Q: What is the target, and where does the binder sit?

A: It is a MerR family transcriptional regulator from Desulfobacca acetoxidans. The site is a largely helical surface with nonpolar side chains among polar and charged ones.

Q: Here is the target: MKDAAPLPEGGDSMAKYPQAPGKPGPPLFTRMVAAQLARVSLEFLSLCEAQDLLRPRELAGGEPGYSFEDIQRLVLIRRFHDLLGLDLEAVEVVLHLREQVLYLRARMEEMERRFTLKEKELLEEIESLRRRLAVLQE

And the starting minibinder, of 70 residues: MTDEELRRELIRFLIDDLIEEFEEIARRLPPPQRKRIVDVMVEIVEEAFGETDEPAFRYLLRALRRLRRR

Co-folded model of the target and the binder:
Amino acid sequence: MKDAAPLPEGGDSMAKYPQAPGKPGPPLFTRMVAAQLARVSLEFLSLCEAQDLLRPRELAGGEPGYSFEDIQRLVLIRRFHDLLGLDLEAVEVVLHLREQVLYLRARMEEMERRFTLKEKELLEEIESLRRRLAVLQE
Amino acid sequence: MTDEELRRELIRFLIDDLIEEFEEIARRLPPPQRKRIVDVMVEIVEEAFGETDEPAFRYLLRALRRLRRR
């Protein structure tokens, strides 16, 4: 059961983010702290960097570092690699395709929201016209 | 064309584009890795759309499962 752990309950970090992810926030964490927070070795982090799965940016003090969003991505990389048995090349592919799926989901949600708003507006206009017609037919 | 029909057509276009990208990437991978990636992607799609009654969701899943069988 625990080894076949389902996708994380909630799946919030993966499913709830809107498709317009924008840029990650500023880098705030050194490489050592980021690795510690994601529960990976510095060696594993170095492999991810070599595969271009993560690219550090310069901290205010000039050291290489990562944002919170980068750490979330590193956690995903660890989970795909360790729990699902994917090598880092396969992890790169899965992360890319996952982003496309989440983009599609966000697009569908936006279209549904726009359609619902328009439908609500039309129903209100119809009801207003029906009330006016009822008054005129007395 | 109704607004609902237009919405469905746009969604189908986006899904077909996504399926083409899956197929393009799958051709670059060895078959054993392809099957594992498809299995992971089915889980991701089910989590992302699992509570949706949208027919497009089932269409996407069927396409992924066909890729697995090749």

How are variants judged?

A: Each is compared with the template, the best design so far. All structures and outcomes here are computed, and none has been tested experimentally.

Q: Binder F22 in helix 1 touches target L97, and F49 in helix 2 touches target V101, L104, R105 and M108. What do F22E and F49H do?

A: The variant comes out far behind in the prediction, with no reliable placement on the target. Polar groups probably suit this greasy surface poorly, though either edit could be responsible.

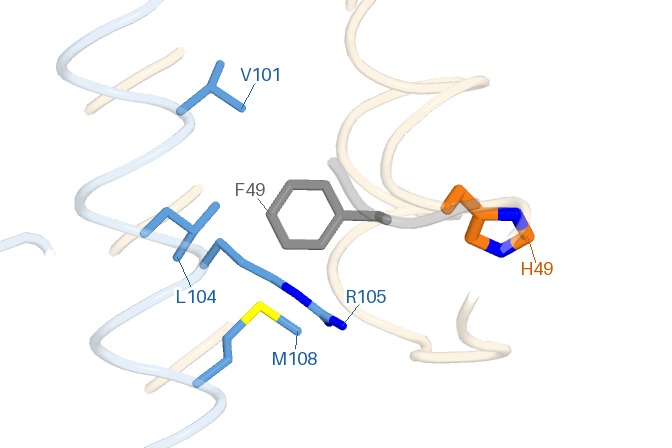
F49H overlaid on the earlier pose, with the old side chain gray, the new one orange, and target V101, L104, R105 and M108 blue. Each close-up shows one of several predicted models, with close polar atoms joined by dashes; only those that persist from model to model count as bonds in the text.

Q: And V45A with A48N in helix 2? V45 rests on target V101, while A48 grazes V101 and R105.

A: They are computed to be strongly unfavorable, and the binding mode becomes uncertain. Less nonpolar cover over target V101 may be the cause.

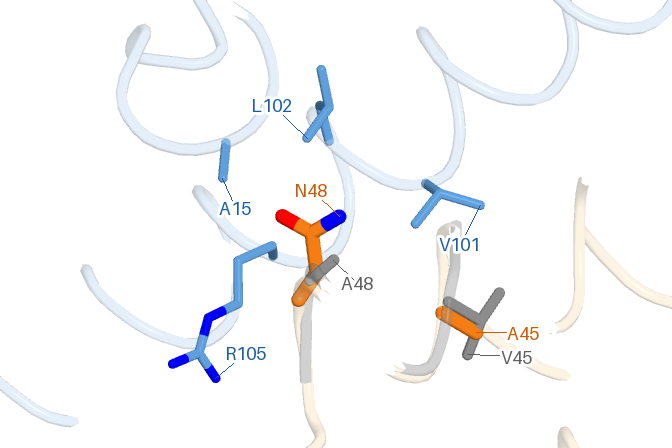
A48N and V45A overlaid on the earlier pose, near target V101, L102 and R105.

Q: What about A48I at that same spot, plus L29F at a loop position with no stable contact?

A: This pair is predicted to bind more tightly and becomes the template. F29 covers target E89, A90 and V93. I48 meets target V101, L102 and R105, and its backbone hydrogen-bonds to R105. Both larger side chains seem to fill unused space.

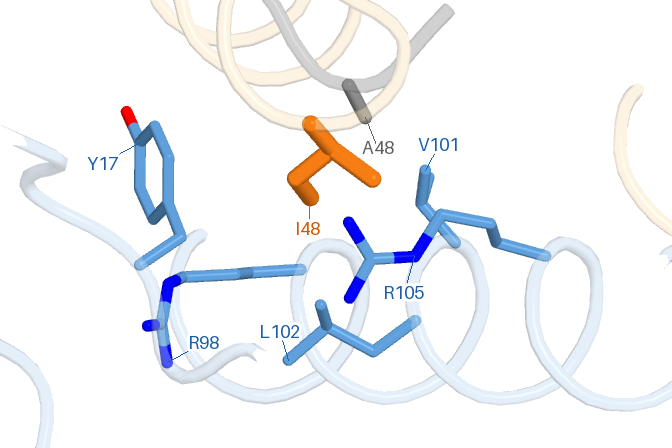
A48I beside target V101, L102 and R105.

Q: Take E21R, F22L, E43M and F49Y, across both helices. E21 hydrogen-bonds to target H96, F22 touches L97, E43 is free, and F49 touches R105 and M108.

A: Weaker binding is predicted. R21 bonds to target Q100 instead and M43 reaches L84, while L22 and Y49 keep their partners. These contacts don't explain the loss.

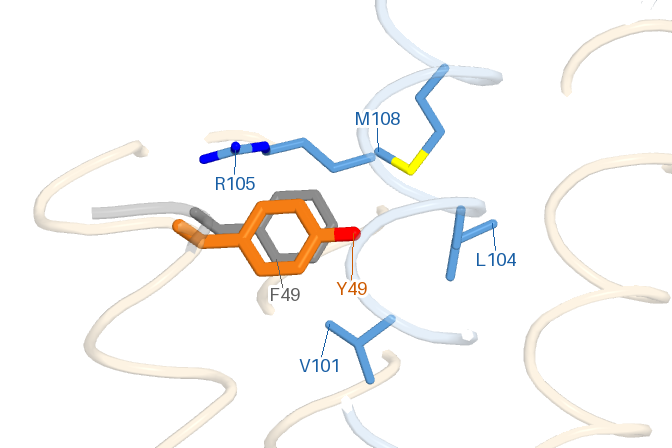
F49Y near target R105 and M108.

Q: How do I11K and E47M fare? I11 in helix 1 lies against target M108 and M111, and E47 in helix 2 brushes target M14.

A: The prediction is about level, so the template stays. K11 keeps M108 and trades M111 for a salt bridge to target E112, perhaps an even exchange. M47 finds no lasting partner.

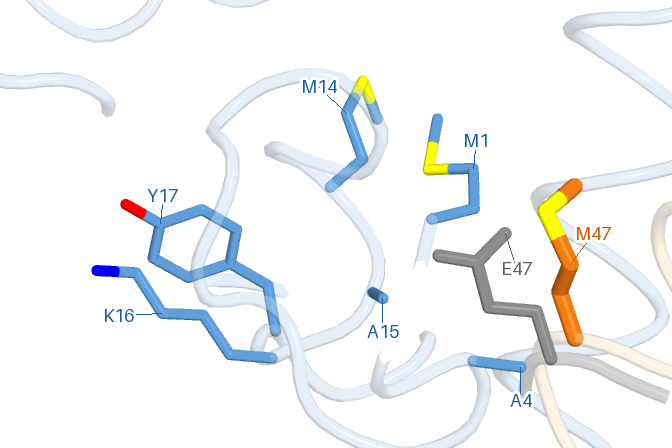
E47M near target M14, K16 and Y17.

Q: What of F29Y, on target E89, A90 and V93, with R36T in helix 2, where arginine skims target L84, G85 and L86?

A: They are predicted to diminish binding. T36 settles on target L86, but Y29 keeps only V93, which binder I25 loses. The added hydroxyl may fit this patch poorly.

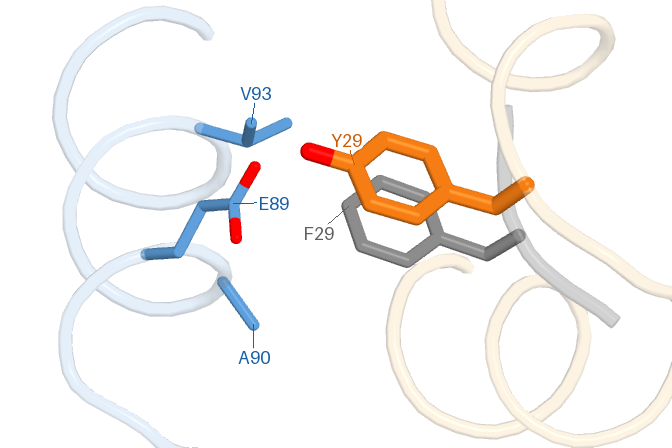
F29Y with target E89, A90 and V93.

Q: And D3R with I44V? D3 in helix 1 touches target F115 and pairs with K118, while I44 in helix 2 contacts target F80 and R98.

A: The variant comes out ahead in the prediction and is the new template. R3 keeps F115 without the salt bridge, and V44 keeps both partners, so the contacts leave the gain unexplained.

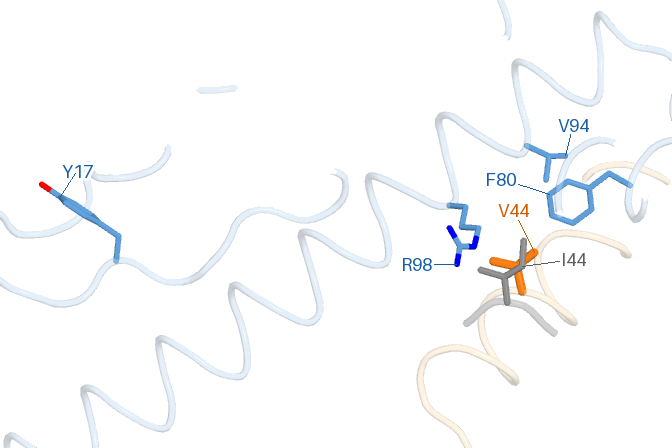
I44V beside target F80 and R98.

Q: Consider L18W, E21N, Q33M and V40A. In helix 1, L18 touches target Q100 and E21 bonds to H96. In helix 2, Q33 bonds to target D87 and V40 meets F80, L84, L86 and V94.

A: Together they are predicted to boost binding, and all are carried forward. W18 spreads over target Y17, L97, Q100, V101 and L104, hydrogen-bonding to Q100 and, through the backbone, Y17. N21 bonds to target S13 and Q100, M33 lies on L86, D87 and A90, and A40 retains F80 and V94. Tryptophan's broad ring plausibly helps, but its share isn't isolated.

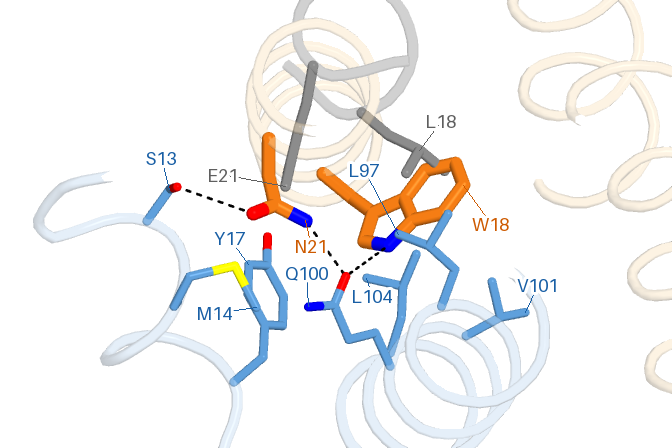
L18W and E21N among target S13, Y17, L97 and Q100.

Q: What happens with I11H, L14M, D17W and W18V in helix 1? I11 and L14 touch target M111, D17 bonds to target K16 and Y17, and W18 fills that broad patch.

A: The set is computed to be unfavorable, and the binder shifts. Its W17 takes over target L97, Q100 and V101, and its M14 meets L104 and M108, but H11 and V18 disengage. The relocated tryptophan seems an incomplete substitute.

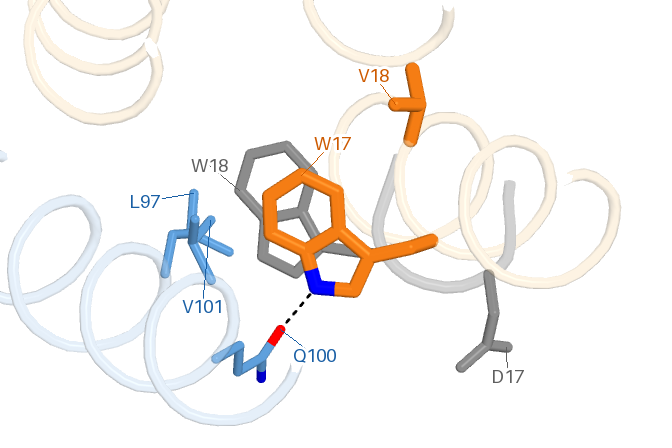
D17W and W18V near target L97, Q100 and V101, with the old binder overlaid on the new pose.

Q: And F22V, E24Q, M41G and V45Q? In helix 1, F22 touches target L97 and E24 bonds to S13. In helix 2, M41 covers target V94 and L97, and V45 covers V101.

A: Binding is predicted to be far weaker, with no dependable pose. Stripping nonpolar bulk probably hollows out the interface, and glycine can also loosen a helix.

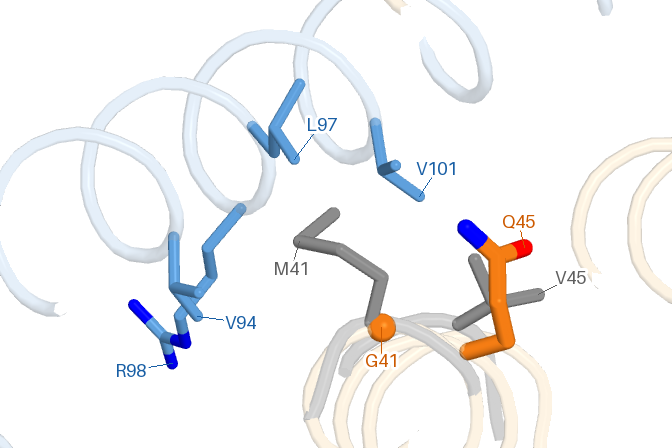
M41G and V45Q near target V94, L97 and V101.

Q: How about R36Y and F49D in helix 2? R36 bonds to the backbone of target G85, and F49 rests on R105 and M108.

A: This variant falls behind in the prediction. Y36 lies against target G85 and L86, D49 holds nothing, and binder I48 loses target R105. Lost hydrogen bonds and a charge beside nonpolar surface may both cost.

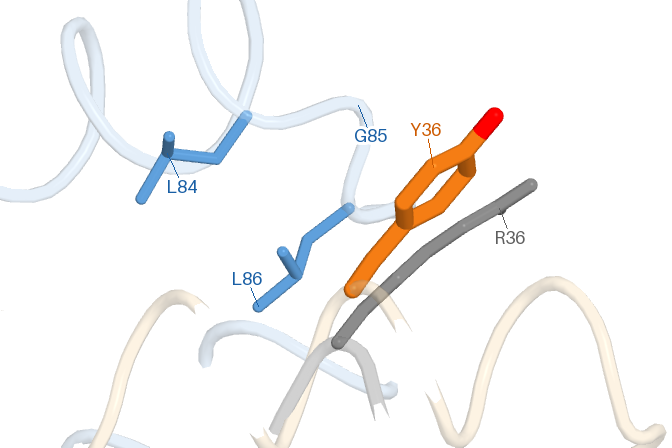
R36Y beside target L84, G85 and L86.

Q: What do E20A and A56M give? E20 in helix 1 has no regular partner, and A56 in helix 3 touches target M108.

A: Predicted binding is essentially unchanged, and neither is kept. M56 reaches target L104, R105 and M108, but binder F49 loses M108, so one contact may simply replace another.

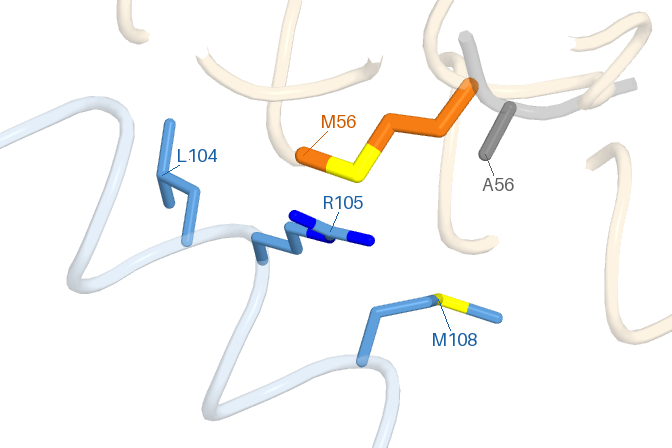
A56M with target L104, R105 and M108.

Q: And R7E with R28W in helix 1? R7 touches target F115 and forms a salt bridge with E112, while R28 is unengaged.

A: The prediction is roughly a tie, leaving the template in place. E7 keeps both neighbors despite facing a like charge, and W28 finds target P8. Either the bridge matters little or the edits offset each other.

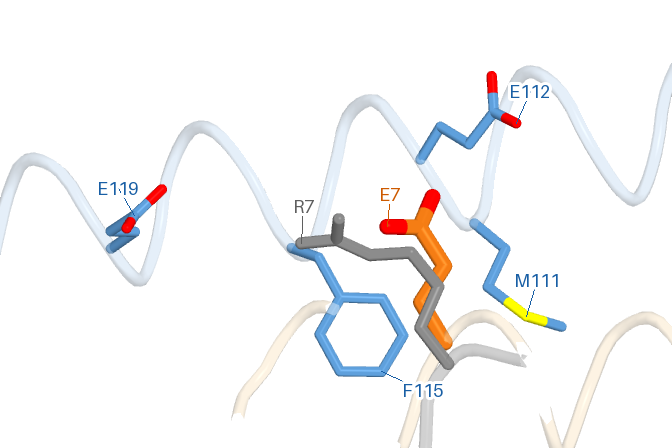
R7E near target E112 and F115.

Q: Suppose D17I, W18V, R28Y and M41L come together. D17 holds target K16 and Y17, W18 the patch around Q100, R28 nothing, and M41 target V94 and L97.

A: They are predicted to diminish binding sharply. I17 and Y28 make no lasting contact, V18 keeps only Q100, and L41 only L97. Losing both the ring and the adjacent polar bonds is a likely reason.

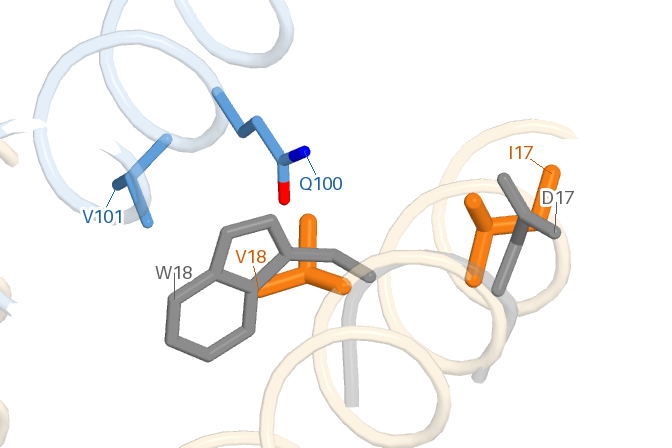
W18V and D17I near target Q100 and V101, with the old binder overlaid on the new pose.

Q: What about I11T and I37T? I11 in helix 1 touches target M111, and I37 in helix 2 touches A90 and V94.

A: The pair is predicted to bind more weakly. T11 moves to target M108, and T37 only grazes L86, A90 and V94. Smaller, more polar threonine probably covers these surfaces less well.

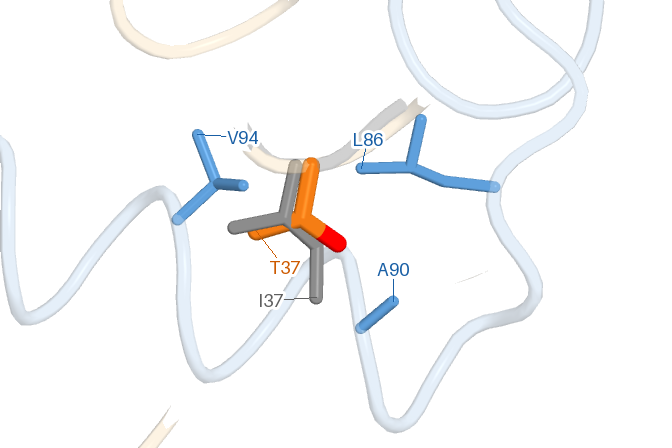
I37T beside target L86, A90 and V94.

Q: And E20A, at that free helix 1 position, with F49L, which replaces the ring on target R105 and M108?

A: It comes out about even in the prediction and isn't adopted. L49 disengages, but binder E51 pairs with target R105 and binder F57 meets V101 and R105. These neighbors may compensate.

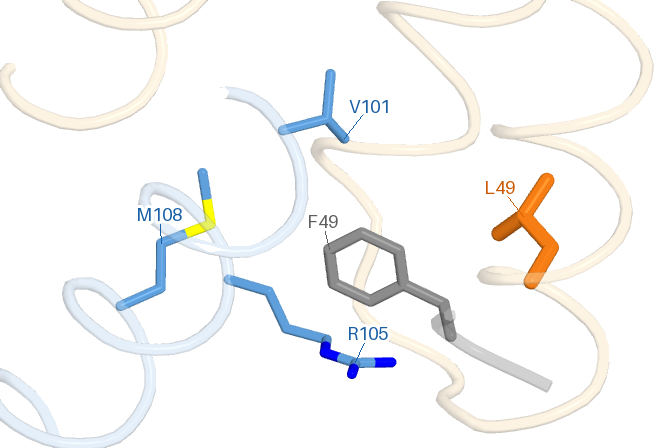
F49L near target V101, R105 and M108.

Q: How do L6I and L10E do in helix 1? Both leucines touch target F115, and L10 also touches M111.

A: Computed binding hardly moves, and the template stands. I6 loses contact and E10 just brushes M111, while binder L14 gains target R107. This end of the helix appears tolerant.

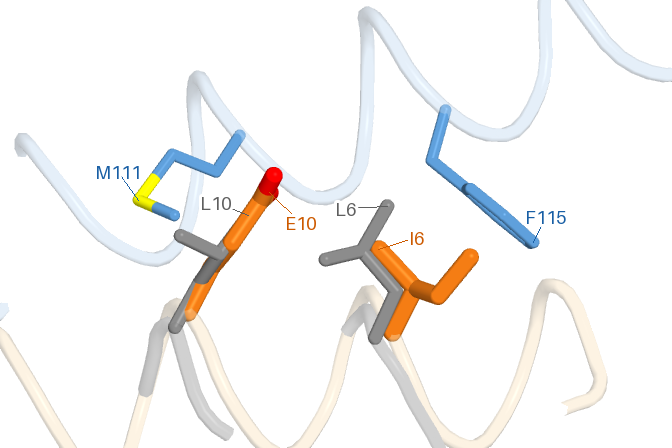
L10E and L6I near target M111 and F115.

Q: What of D17M and F29L? D17 in helix 1 bonds to target K16 and Y17, and loop residue F29 covers target E89, A90 and V93.

A: This variant lands far behind in the prediction. Neither new side chain engages, and binder W18, I25 and M33 each lose some packing. The two original residues may help seat the wider interface, though their roles can't be separated.

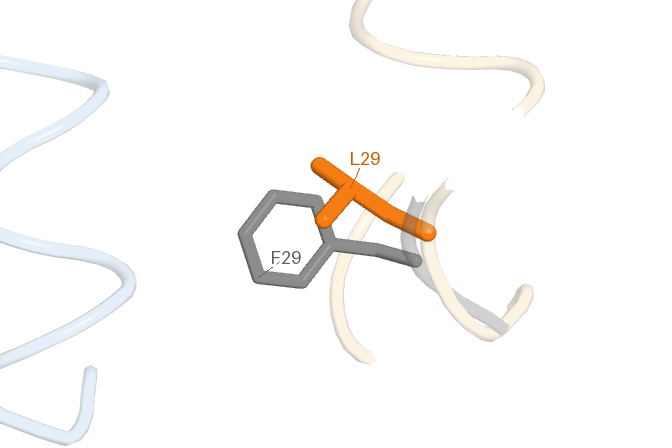
F29L, with the old binder overlaid on the new pose and no target residue near enough to draw.

Q: And I11L, W18R, V44D and F49E, across both helices? I11 touches target M111, W18 the patch around Q100, V44 target F80 and R98, and F49 target R105 and M108.

A: The combination is computed to be highly unfavorable, and no trustworthy complex emerges. Burying charges where nonpolar side chains sat is probably too costly.

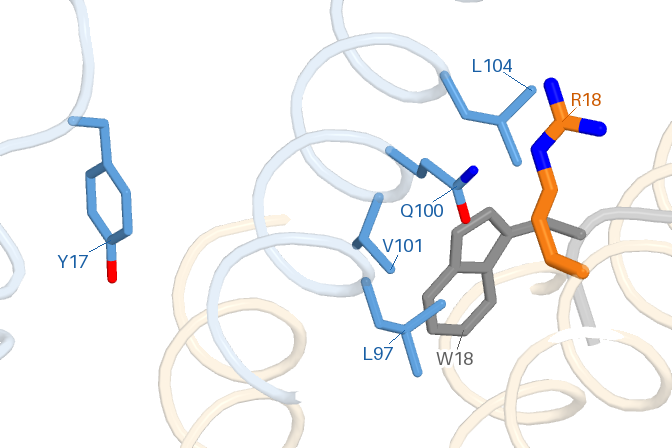
W18R among target Y17, L97, Q100, V101 and L104.

Q: Which design is best overall?

A: The one carrying D3R, L18W, E21N, L29F, Q33M, V40A, I44V and A48I. Its interface is modelled with confidence, and it is predicted to bind far more tightly than the start: MTREELRRELIRFLIDDWIENFEEIARRFPPPMRKRIVDAMVEVVEEIFGETDEPAFRYLLRALRRLRRR

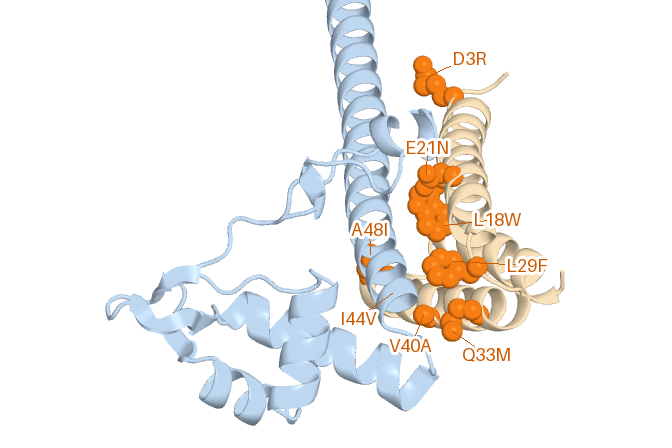
The final complex, with the target pale blue, the binder pale orange, and side chains that differ from the start as orange spheres.

Q: So what does this target want from a binder?

A: The predictions favor nonpolar cover along target A90 to R105, from aromatic binder residues W18, F22 and F29 and from I37, M41, V45 and I48. Smaller side chains suffice at binder 40 and 44. At the rim they favor polar partners, with binder D17 meeting target K16 and Y17, and binder N21 meeting S13 and Q100. Because edits came in groups, these individual roles are inferences.

Binder positions 6, 7, 10, 20 and 56 look more forgiving, and 49 accepts leucine. The predictions argue against shrinking W18 or F29, giving up D17's bonds, or putting glycine, polar groups or charges into the nonpolar center.